Biochemist: How does a binder grip a surface that mixes greasy patches, exposed backbone and charges of both signs? The target is a NifU N-terminal domain-containing protein of the NIF FeS cluster assembly system, from Gammaproteobacteria.

Its sequence: MEPEYSATVVDHFEQPRNGGHFEAGEGVIRGTAGSVAQGTMFVLSARVADERIEAVRFEAYGCPHCIAAGSWLSERLVGLNREQLRTWRWRDADQALRFPLEKRGRLLILEDAVRALSEAWARLIP

The starting 89-residue minibinder: SEEFRRRGIEELKRLVEEGLRRVKDPELREEIQRVGFRYLVLIRVEPPYPSPTRPPEARGERPEMFTEEEIRDILRMFKEVLESIYRRQ

Structure prediction before any mutation:
């Protein structure tokens, strides 16, 4: 029987990194996906400069896996350019966090939030 | 009820796993995963975990729970998706 939570999930769930958001301002982008109705919702905030993500904050509504995913992702997006953000795929998170099959759709919602974030970034570019 | 939801989740998982065993084409496998995984989000038995990371707009609201009839419809629809994919393989 496989454990319900991987060590990486437990670490990020118990000690979430970068919870919260950045206030609106120059170089601040935000992407949201999911809903309370779906039981899963992510809000990603990032500060971008020099064509790179400098910092990320996350807010999450959902299960412990969702909270851990937001925390994990908030560290992994730092340093990416816009094209890397636009093409980010849920499988990288699944490899690191090992979601059970019935929860993997929550990573698709996270992918949607990343896509929304990349679209917000595109709107900043003159 | 909750037992029907659990059986619905179990059946949907079984269908996804069967599809992934039968289909080799990477694009069709991706379709199975994305469609099946999104349907699994709709059939929930686990309440959300309280957390200080919640967005403010999520406070005071609760997830919608699908009825037994809606879960049957989801399973039927996904079976049709799988049959369409099997024919295209």
């Amino acid at each position: 029987m496989e454990p319900e939570y991987s060590a990486t999930v437990v670490d990020h769930f118990e000690q979430p990194r970068n919870g919260g958001h950045f206030e609106a301002g120059e170089g601040v982008i935000r992407g949201t996906a999911g809903s309370v109705a779906q039981g899963t919702m992510f809000v990603l905030s990032a500060r971008v400069a020099d064509e790179r993500i400098e910092a990320v904050r996350f807010e999450a509504y959902g299960c412990p896996h969702c909270i851990a995913a937001g925390s994990w992702l908030s560290e992994r997006l730092v340093g990416l350019n816009r094209e890397q953000l636009r093409t980010w795929r849920w499988r990288d998170a699944d490899q690191a966090l090992r979601f059970p099959l019935e929860k993997r759709g929550r990573l698709l919602i996270l992918e949607d939030a990343v896509r929304a974030l990349s679209e917000a970034w595109a709107r900043l570019i003159p | 009820s909750e037992e029907f939801r659990r059986r619905g989740i179990e059946e949907l998982k079984r269908l996804v796993e069967e599809g992934l065993r039968r289909v080799k084409d990477p694009e069709l496998r991706e379709e199975i995963q994305r469609v099946g995984f999104r349907y699994l989000v709709l059939i929930r038995v686990e309440p959300p975990y309280p957390s200080p990371t919640r967005p403010p707009e999520a406070r005071g609201e609760r997830p919608e729970m699908f009825t037994e009839e809606e879960i049957r419809d989801i399973l039927r629809m996904f079976k049709e998706v799988l049959e369409s994919i099997y024919r295209r393989q």

Structural biologist: Two binder helices meet a helical patch, while a long loop follows the target's strands. All structures and binding effects here are computed estimates, untested by experiment.

Biochemist: Take the binder changes E46F and A58V.

Structural biologist: In the loop, Glu46 pairs with target Lys103 and Arg106, and Ala58 rests on target Tyr61. Predicted affinity falls sharply, and no reliable complex emerges. Lost charge pairing or crowding could be responsible.

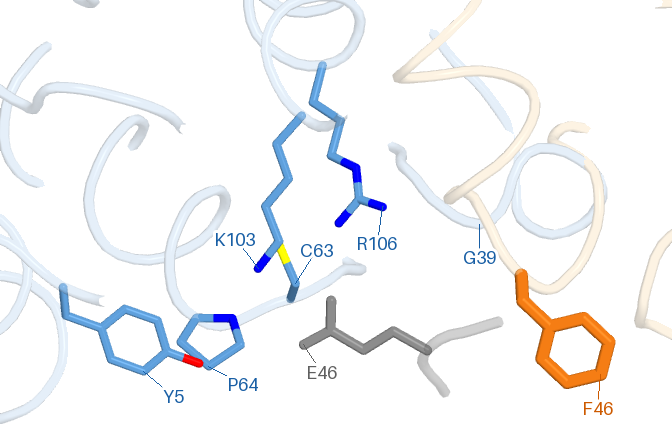
E46F overlaid on the earlier pose near target Lys103 and Arg106, with the old side chain gray, the new orange and target residues blue. Here and below, any dashes link polar atoms that lie close in one sampled model; the text goes by what most predictions agree on, which may be fewer bonds.

Biochemist: What about R62I?

Structural biologist: Loop residue Arg62 only grazes target Val36. The design ranks far lower, with no dependable placement, which so slight a contact doesn't explain.

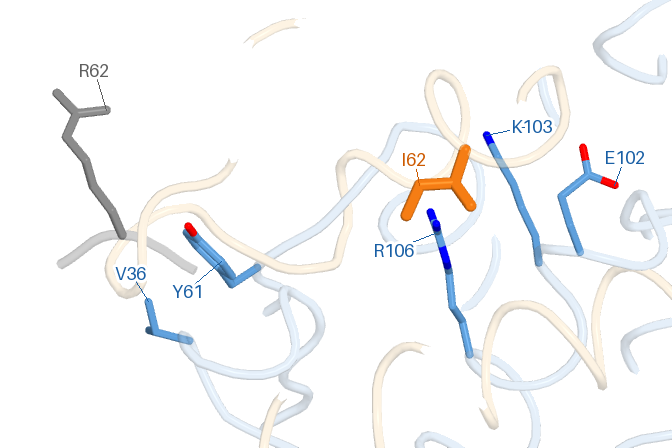
R62I on the earlier pose, near target Val36 and Tyr61.

Biochemist: And E17L with F37V?

Structural biologist: Glu17, in the first helix, touches target Leu101; Phe37, in the second, nestles among target Trp90, Leu101, Arg104 and Leu108. This design is predicted to bind far more weakly. Its pose is uncertain, but valine may underfill that pocket.

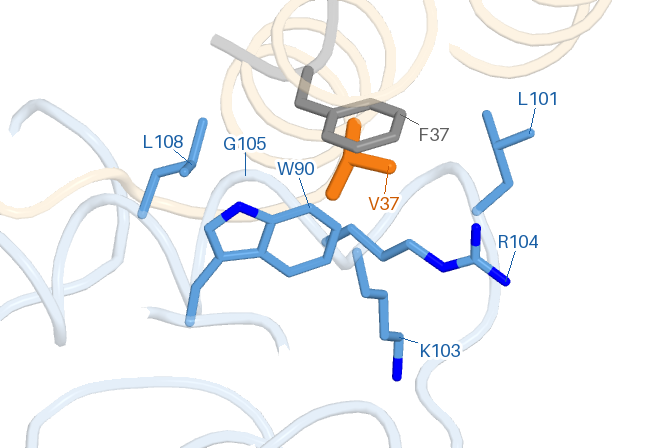
F37V on the earlier pose, among target Trp90, Leu101 and Leu108.

Biochemist: F37N with P56N?

Structural biologist: Phe37 fills that pocket, while loop residue Pro56 brushes target Glu59. Predicted affinity is much lower, with no settled pose. Losing the aromatic ring is a plausible cause, though a loosened loop may contribute.

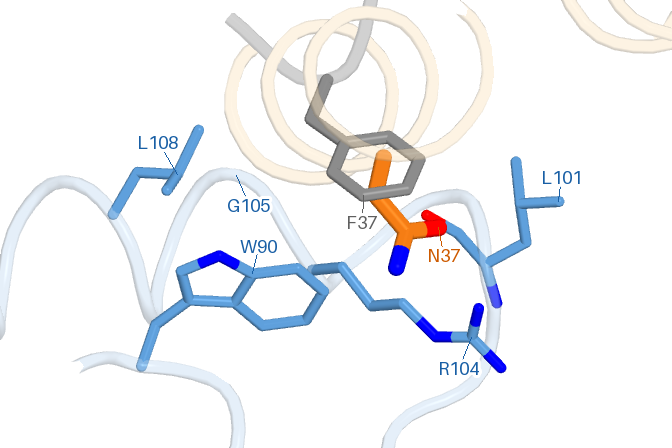
F37N on the earlier pose, among target Trp90, Arg104 and Leu108.

Biochemist: How do F37Y and R54S fare?

Structural biologist: They replace the pocket phenylalanine and a loop arginine lying against target Tyr61. Predicted affinity rises greatly, making this the incumbent, the design that subsequent changes build on. Tyr37 keeps the pocket contacts and hydrogen-bonds to target Arg104, while Ser54 bonds to the backbone of target Ala60. Either change could supply the gain.

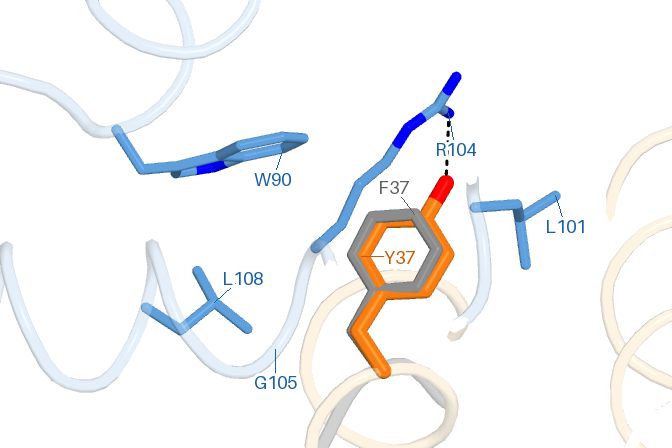
F37Y among target Trp90, Leu101, Arg104 and Leu108.

Biochemist: What does R62L do?

Structural biologist: Arg62 now skims target Val36 and Tyr61. With leucine, the design is predicted to bind far worse and cannot be placed reliably. Again the contacts offer no explanation.

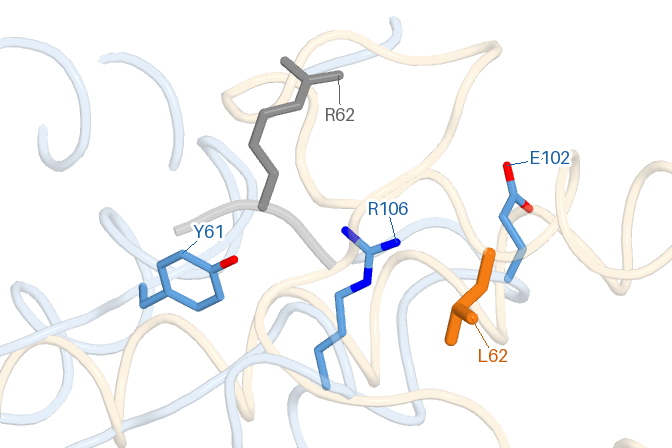
R62L on the earlier pose, near target Tyr61, Glu102 and Arg106.

Biochemist: L15R with S54N?

Structural biologist: Leu15, in the first helix, has no consistent target contact; Ser54 bonds to target Ala60. Predicted affinity falls steeply, leaving the pose unresolved. Arginine might disturb the binder's own packing, but the two changes aren't separated.

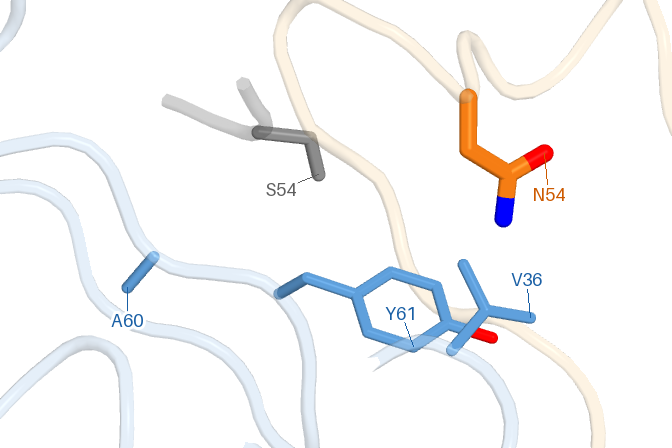
S54N on the earlier pose, beside target Ala60 and Tyr61.

Biochemist: Suppose Q33E accompanies R62L.

Structural biologist: Gln33, in the second helix, hydrogen-bonds to target Arg91, and Arg62 skims target Val36 and Tyr61. The pair ranks higher and becomes the incumbent. Glu33 forms a salt bridge with Arg91, which binder Glu30 gives up, and Leu62 stays peripheral. Since R62L alone ranks far lower, the glutamate probably drives the gain, though why leucine is now tolerated is unclear.

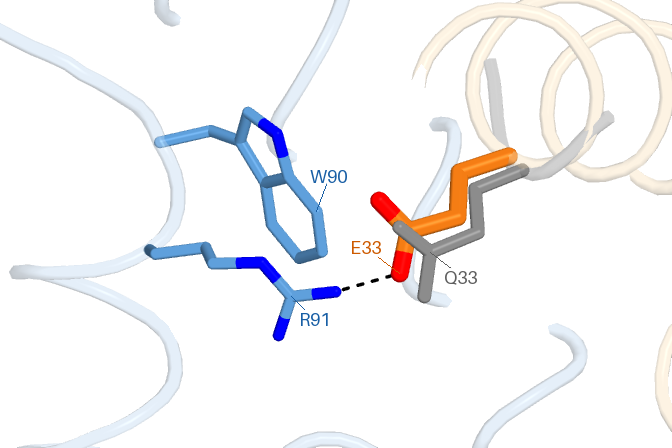
Q33E beside target Trp90 and Arg91.

Biochemist: And P48D?

Structural biologist: Pro48 sets the loop against target Tyr61 and Gly62. Predicted affinity is far lower, without a trustworthy pose. Aspartate probably sacrifices both the ring's packing and its restraint on the backbone.

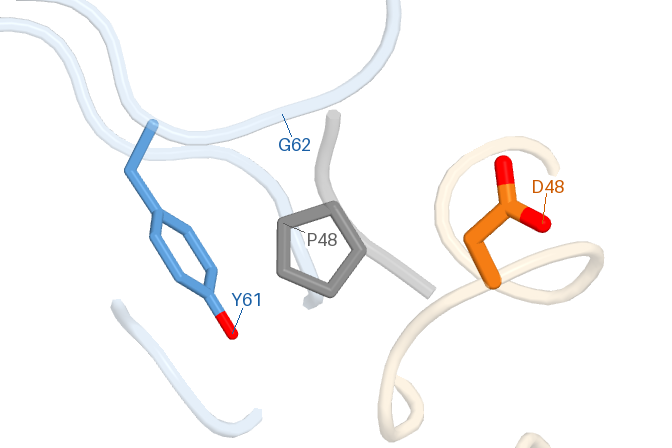
P48D on the earlier pose, beside target Tyr61 and Gly62.

Biochemist: What about K13V and R34I, one in each helix?

Structural biologist: Lys13 touches target Leu101 and pairs with Glu102. Arg34 touches target Leu108 and pairs with Glu111, but lies near the target's positive Arg89. The ranking is essentially unchanged, so the incumbent stays. Val13 keeps the packing, Ile34 hardly reaches Leu108, and both salt bridges vanish, suggesting they add little on balance.

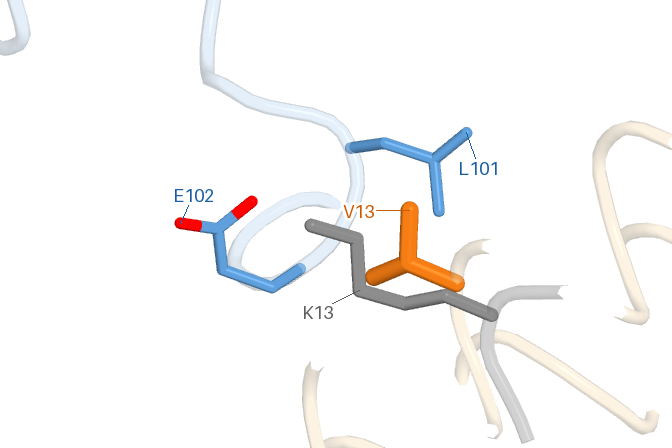
K13V beside target Leu101 and Glu102.

Biochemist: Y37F with R38K?

Structural biologist: Tyr37 bonds to target Arg104, while neighboring Arg38 leans on target Leu108 and pairs with Asp112. The design is predicted to bind much more weakly. Phe37 fills the pocket without the hydrogen bond, and Lys38 makes no lasting contact. Lysine may lack the reach and broad charged tip needed there, though the hydroxyl is lost too.

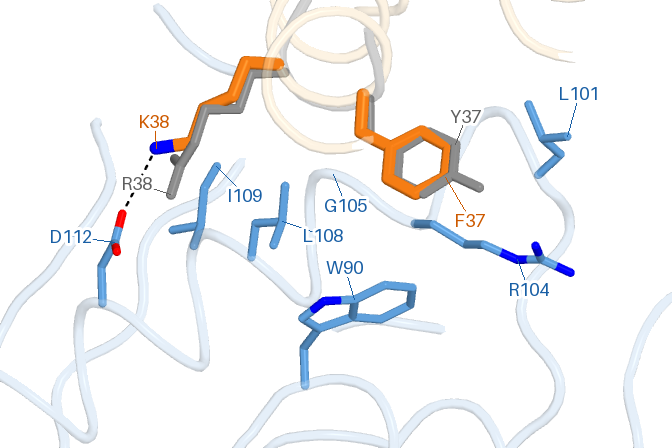
Y37F and R38K near target Arg104, Leu108 and Asp112.

Biochemist: How about R44D?

Structural biologist: Loop residue Arg44 pairs with target Glu102 but sits near the target's positive Lys103 and Arg106. Predicted affinity rises, and this becomes the incumbent. Asp44 forms salt bridges with both positive residues and keeps a backbone hydrogen bond to Arg106, although binder Glu46 loses its Arg106 pairing. Repulsion has apparently become attraction.

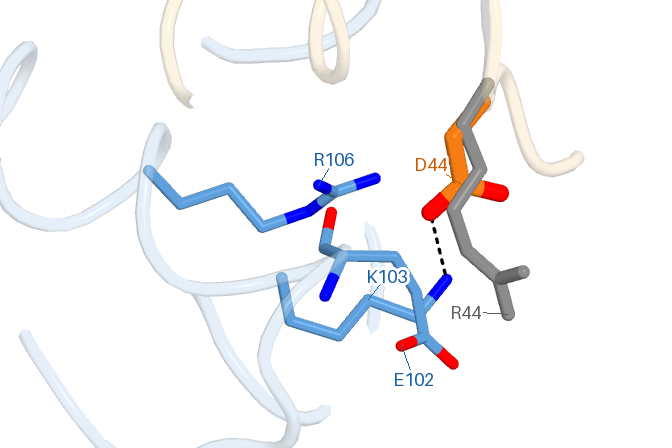
R44D beside target Glu102, Lys103 and Arg106.

Biochemist: K13R with T53W?

Structural biologist: Lys13 pairs with target Glu102; loop residue Thr53 touches target Phe58 and bonds to Ala60, backbone to backbone. Predicted affinity holds level, and neither change is kept. Arg13 loses the salt bridge, while Trp53 lies against target Pro16 and Gly19. The backbone bond survives, which may explain the tolerance.

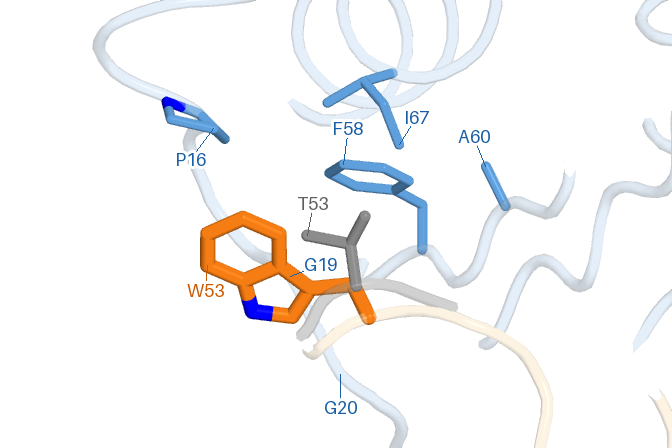
T53W near target Pro16, Gly19, Phe58 and Ala60.

Biochemist: S54N with E64I?

Structural biologist: Ser54 bonds to target Ala60, and loop residue Glu64 holds target Ala37 through packing and a backbone hydrogen bond. The design ranks alongside the incumbent, which stays. Both replacements preserve those contacts. Asparagine's acceptability here casts suspicion on L15R in the earlier pair, although the background differs.

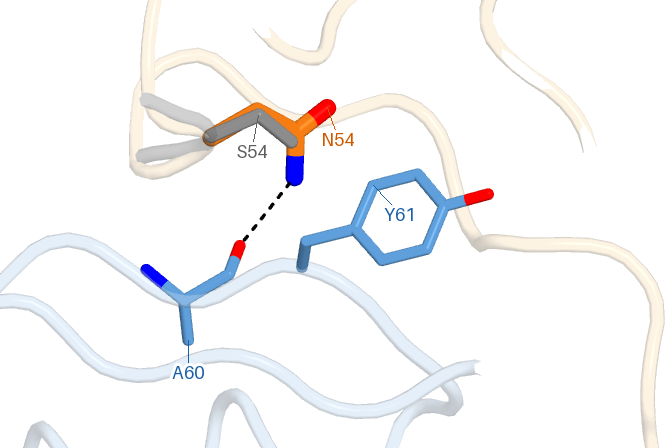
S54N beside target Ala60 and Tyr61.

Biochemist: What happens with E61A?

Structural biologist: The loop's Glu61 touches target Val36, and its backbone bonds to target Tyr61. Predicted affinity scarcely moves, so the change isn't adopted. Alanine retains both contacts, suggesting the charge is dispensable.

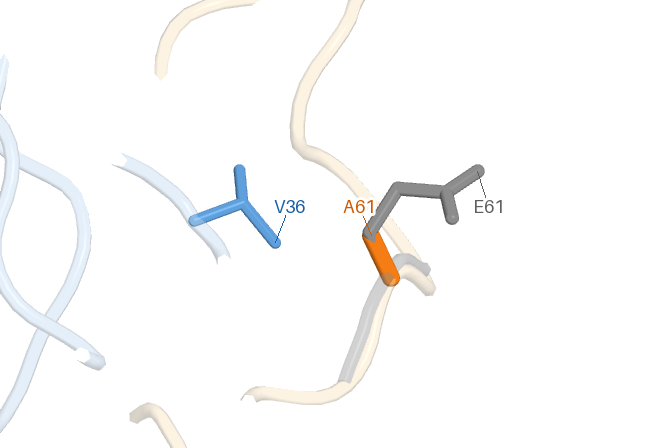
E61A beside target Val36.

Biochemist: And E64I alone?

Structural biologist: Glu64 holds target Ala37, as before. This design is predicted to bind about equally well and is set aside. Isoleucine keeps the packing and backbone bond, so the main chain probably matters most.

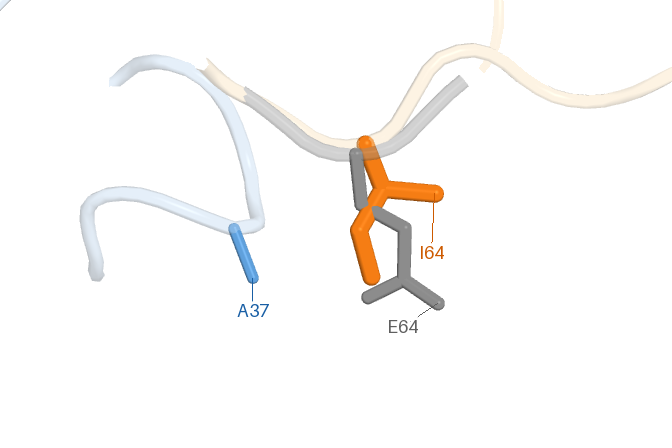
E64I beside target Ala37.

Biochemist: Y37F together with E64I?

Structural biologist: Tyr37 bonds to target Arg104, and Glu64 to target Ala37. The ranking is about the same, leaving the incumbent in place. Ile64 keeps its contacts, and Phe37 still fills the pocket. The hydroxyl thus looks optional here, which points toward R38K in the earlier loss and perhaps R54S in the earlier gain, without isolating either.

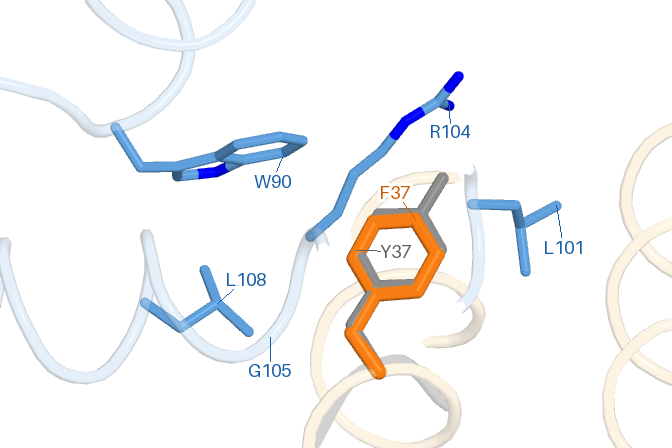
Y37F among target Trp90, Leu101, Arg104 and Leu108.

Biochemist: What of K13Q with E17D?

Structural biologist: Both original residues rest on target Leu101, and Lys13 pairs with target Glu102. Predicted affinity is lower. Gln13 keeps Leu101 and hydrogen-bonds to Glu102, while the shorter Asp17 scarcely reaches Leu101. Other designs tolerate losing that salt bridge, so reduced packing seems the likelier cause.

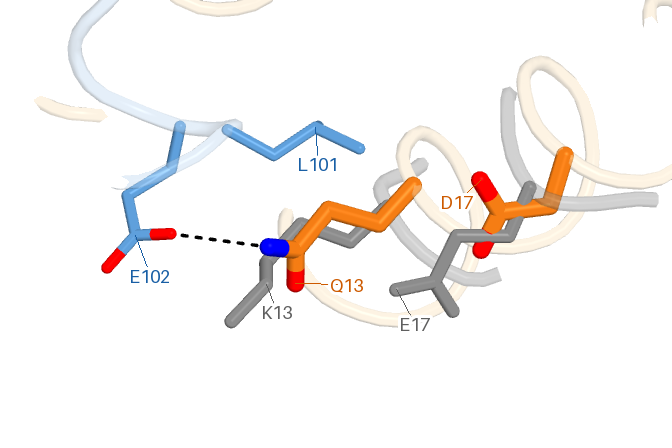
K13Q and E17D beside target Leu101 and Glu102.

Biochemist: And E33D with E46I?

Structural biologist: Glu33 touches target Trp90 and pairs with Arg91; Glu46 touches target Cys63 and pairs with Lys103. This design ranks far lower. Asp33 keeps its salt bridge but leaves Trp90, and Ile46 loses the charge pairing, only grazing target Cys63 and Arg106. Either loss could matter, as could the first helix's reduced contact with target Leu101.

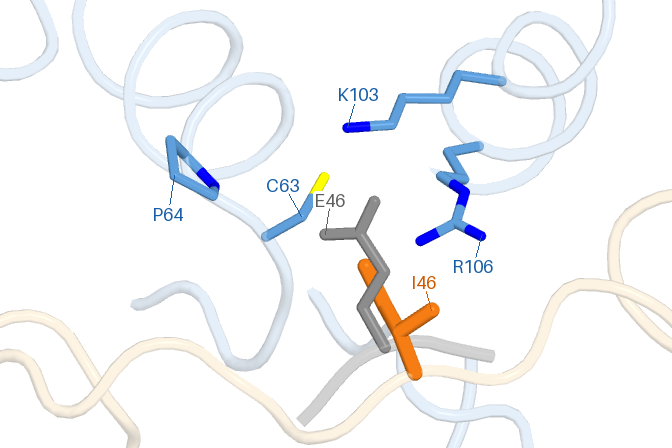
E46I near target Cys63, Pro64, Lys103 and Arg106.

Biochemist: Which design ranks highest overall?

Structural biologist: The one carrying Q33E, F37Y, R44D, R54S and R62L. It is predicted to bind far more tightly than the start, with a confidently modeled interface.

Its sequence: SEEFRRRGIEELKRLVEEGLRRVKDPELREEIERVGYRYLVLIDVEPPYPSPTSPPEARGELPEMFTEEEIRDILRMFKEVLESIYRRQ

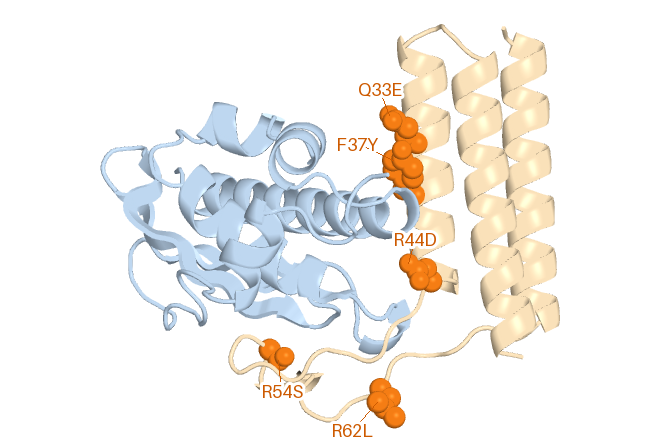
The whole final complex, target pale blue and binder pale orange, with side chains that differ from the start as orange spheres.

Biochemist: So what does this target want from a binder?

Structural biologist: On the helices, the predictions favor an aromatic ring at binder position 37, filling the pocket among target Trp90, Leu101, Arg104 and Leu108. Around it they favor Glu33 facing target Arg91, probably Arg38 facing target Asp112, and enough length at 17 to reach Leu101. In the loop, they favor acids at 44 and 46 beside target Lys103 and Arg106, proline at 48, and a small polar residue at 54, with backbone bonds to target Ala60 and Ala37 preserved.

Binder positions 13, 34, 53, 61 and 64 appear more forgiving. The predictions argue against small residues at 37, hydrophobic ones at 46, aspartate at 48 and possibly charge at 15, though much of that evidence comes from paired changes. Position 62 warrants caution: despite minimal contact, both designs that change only its arginine rank far lower.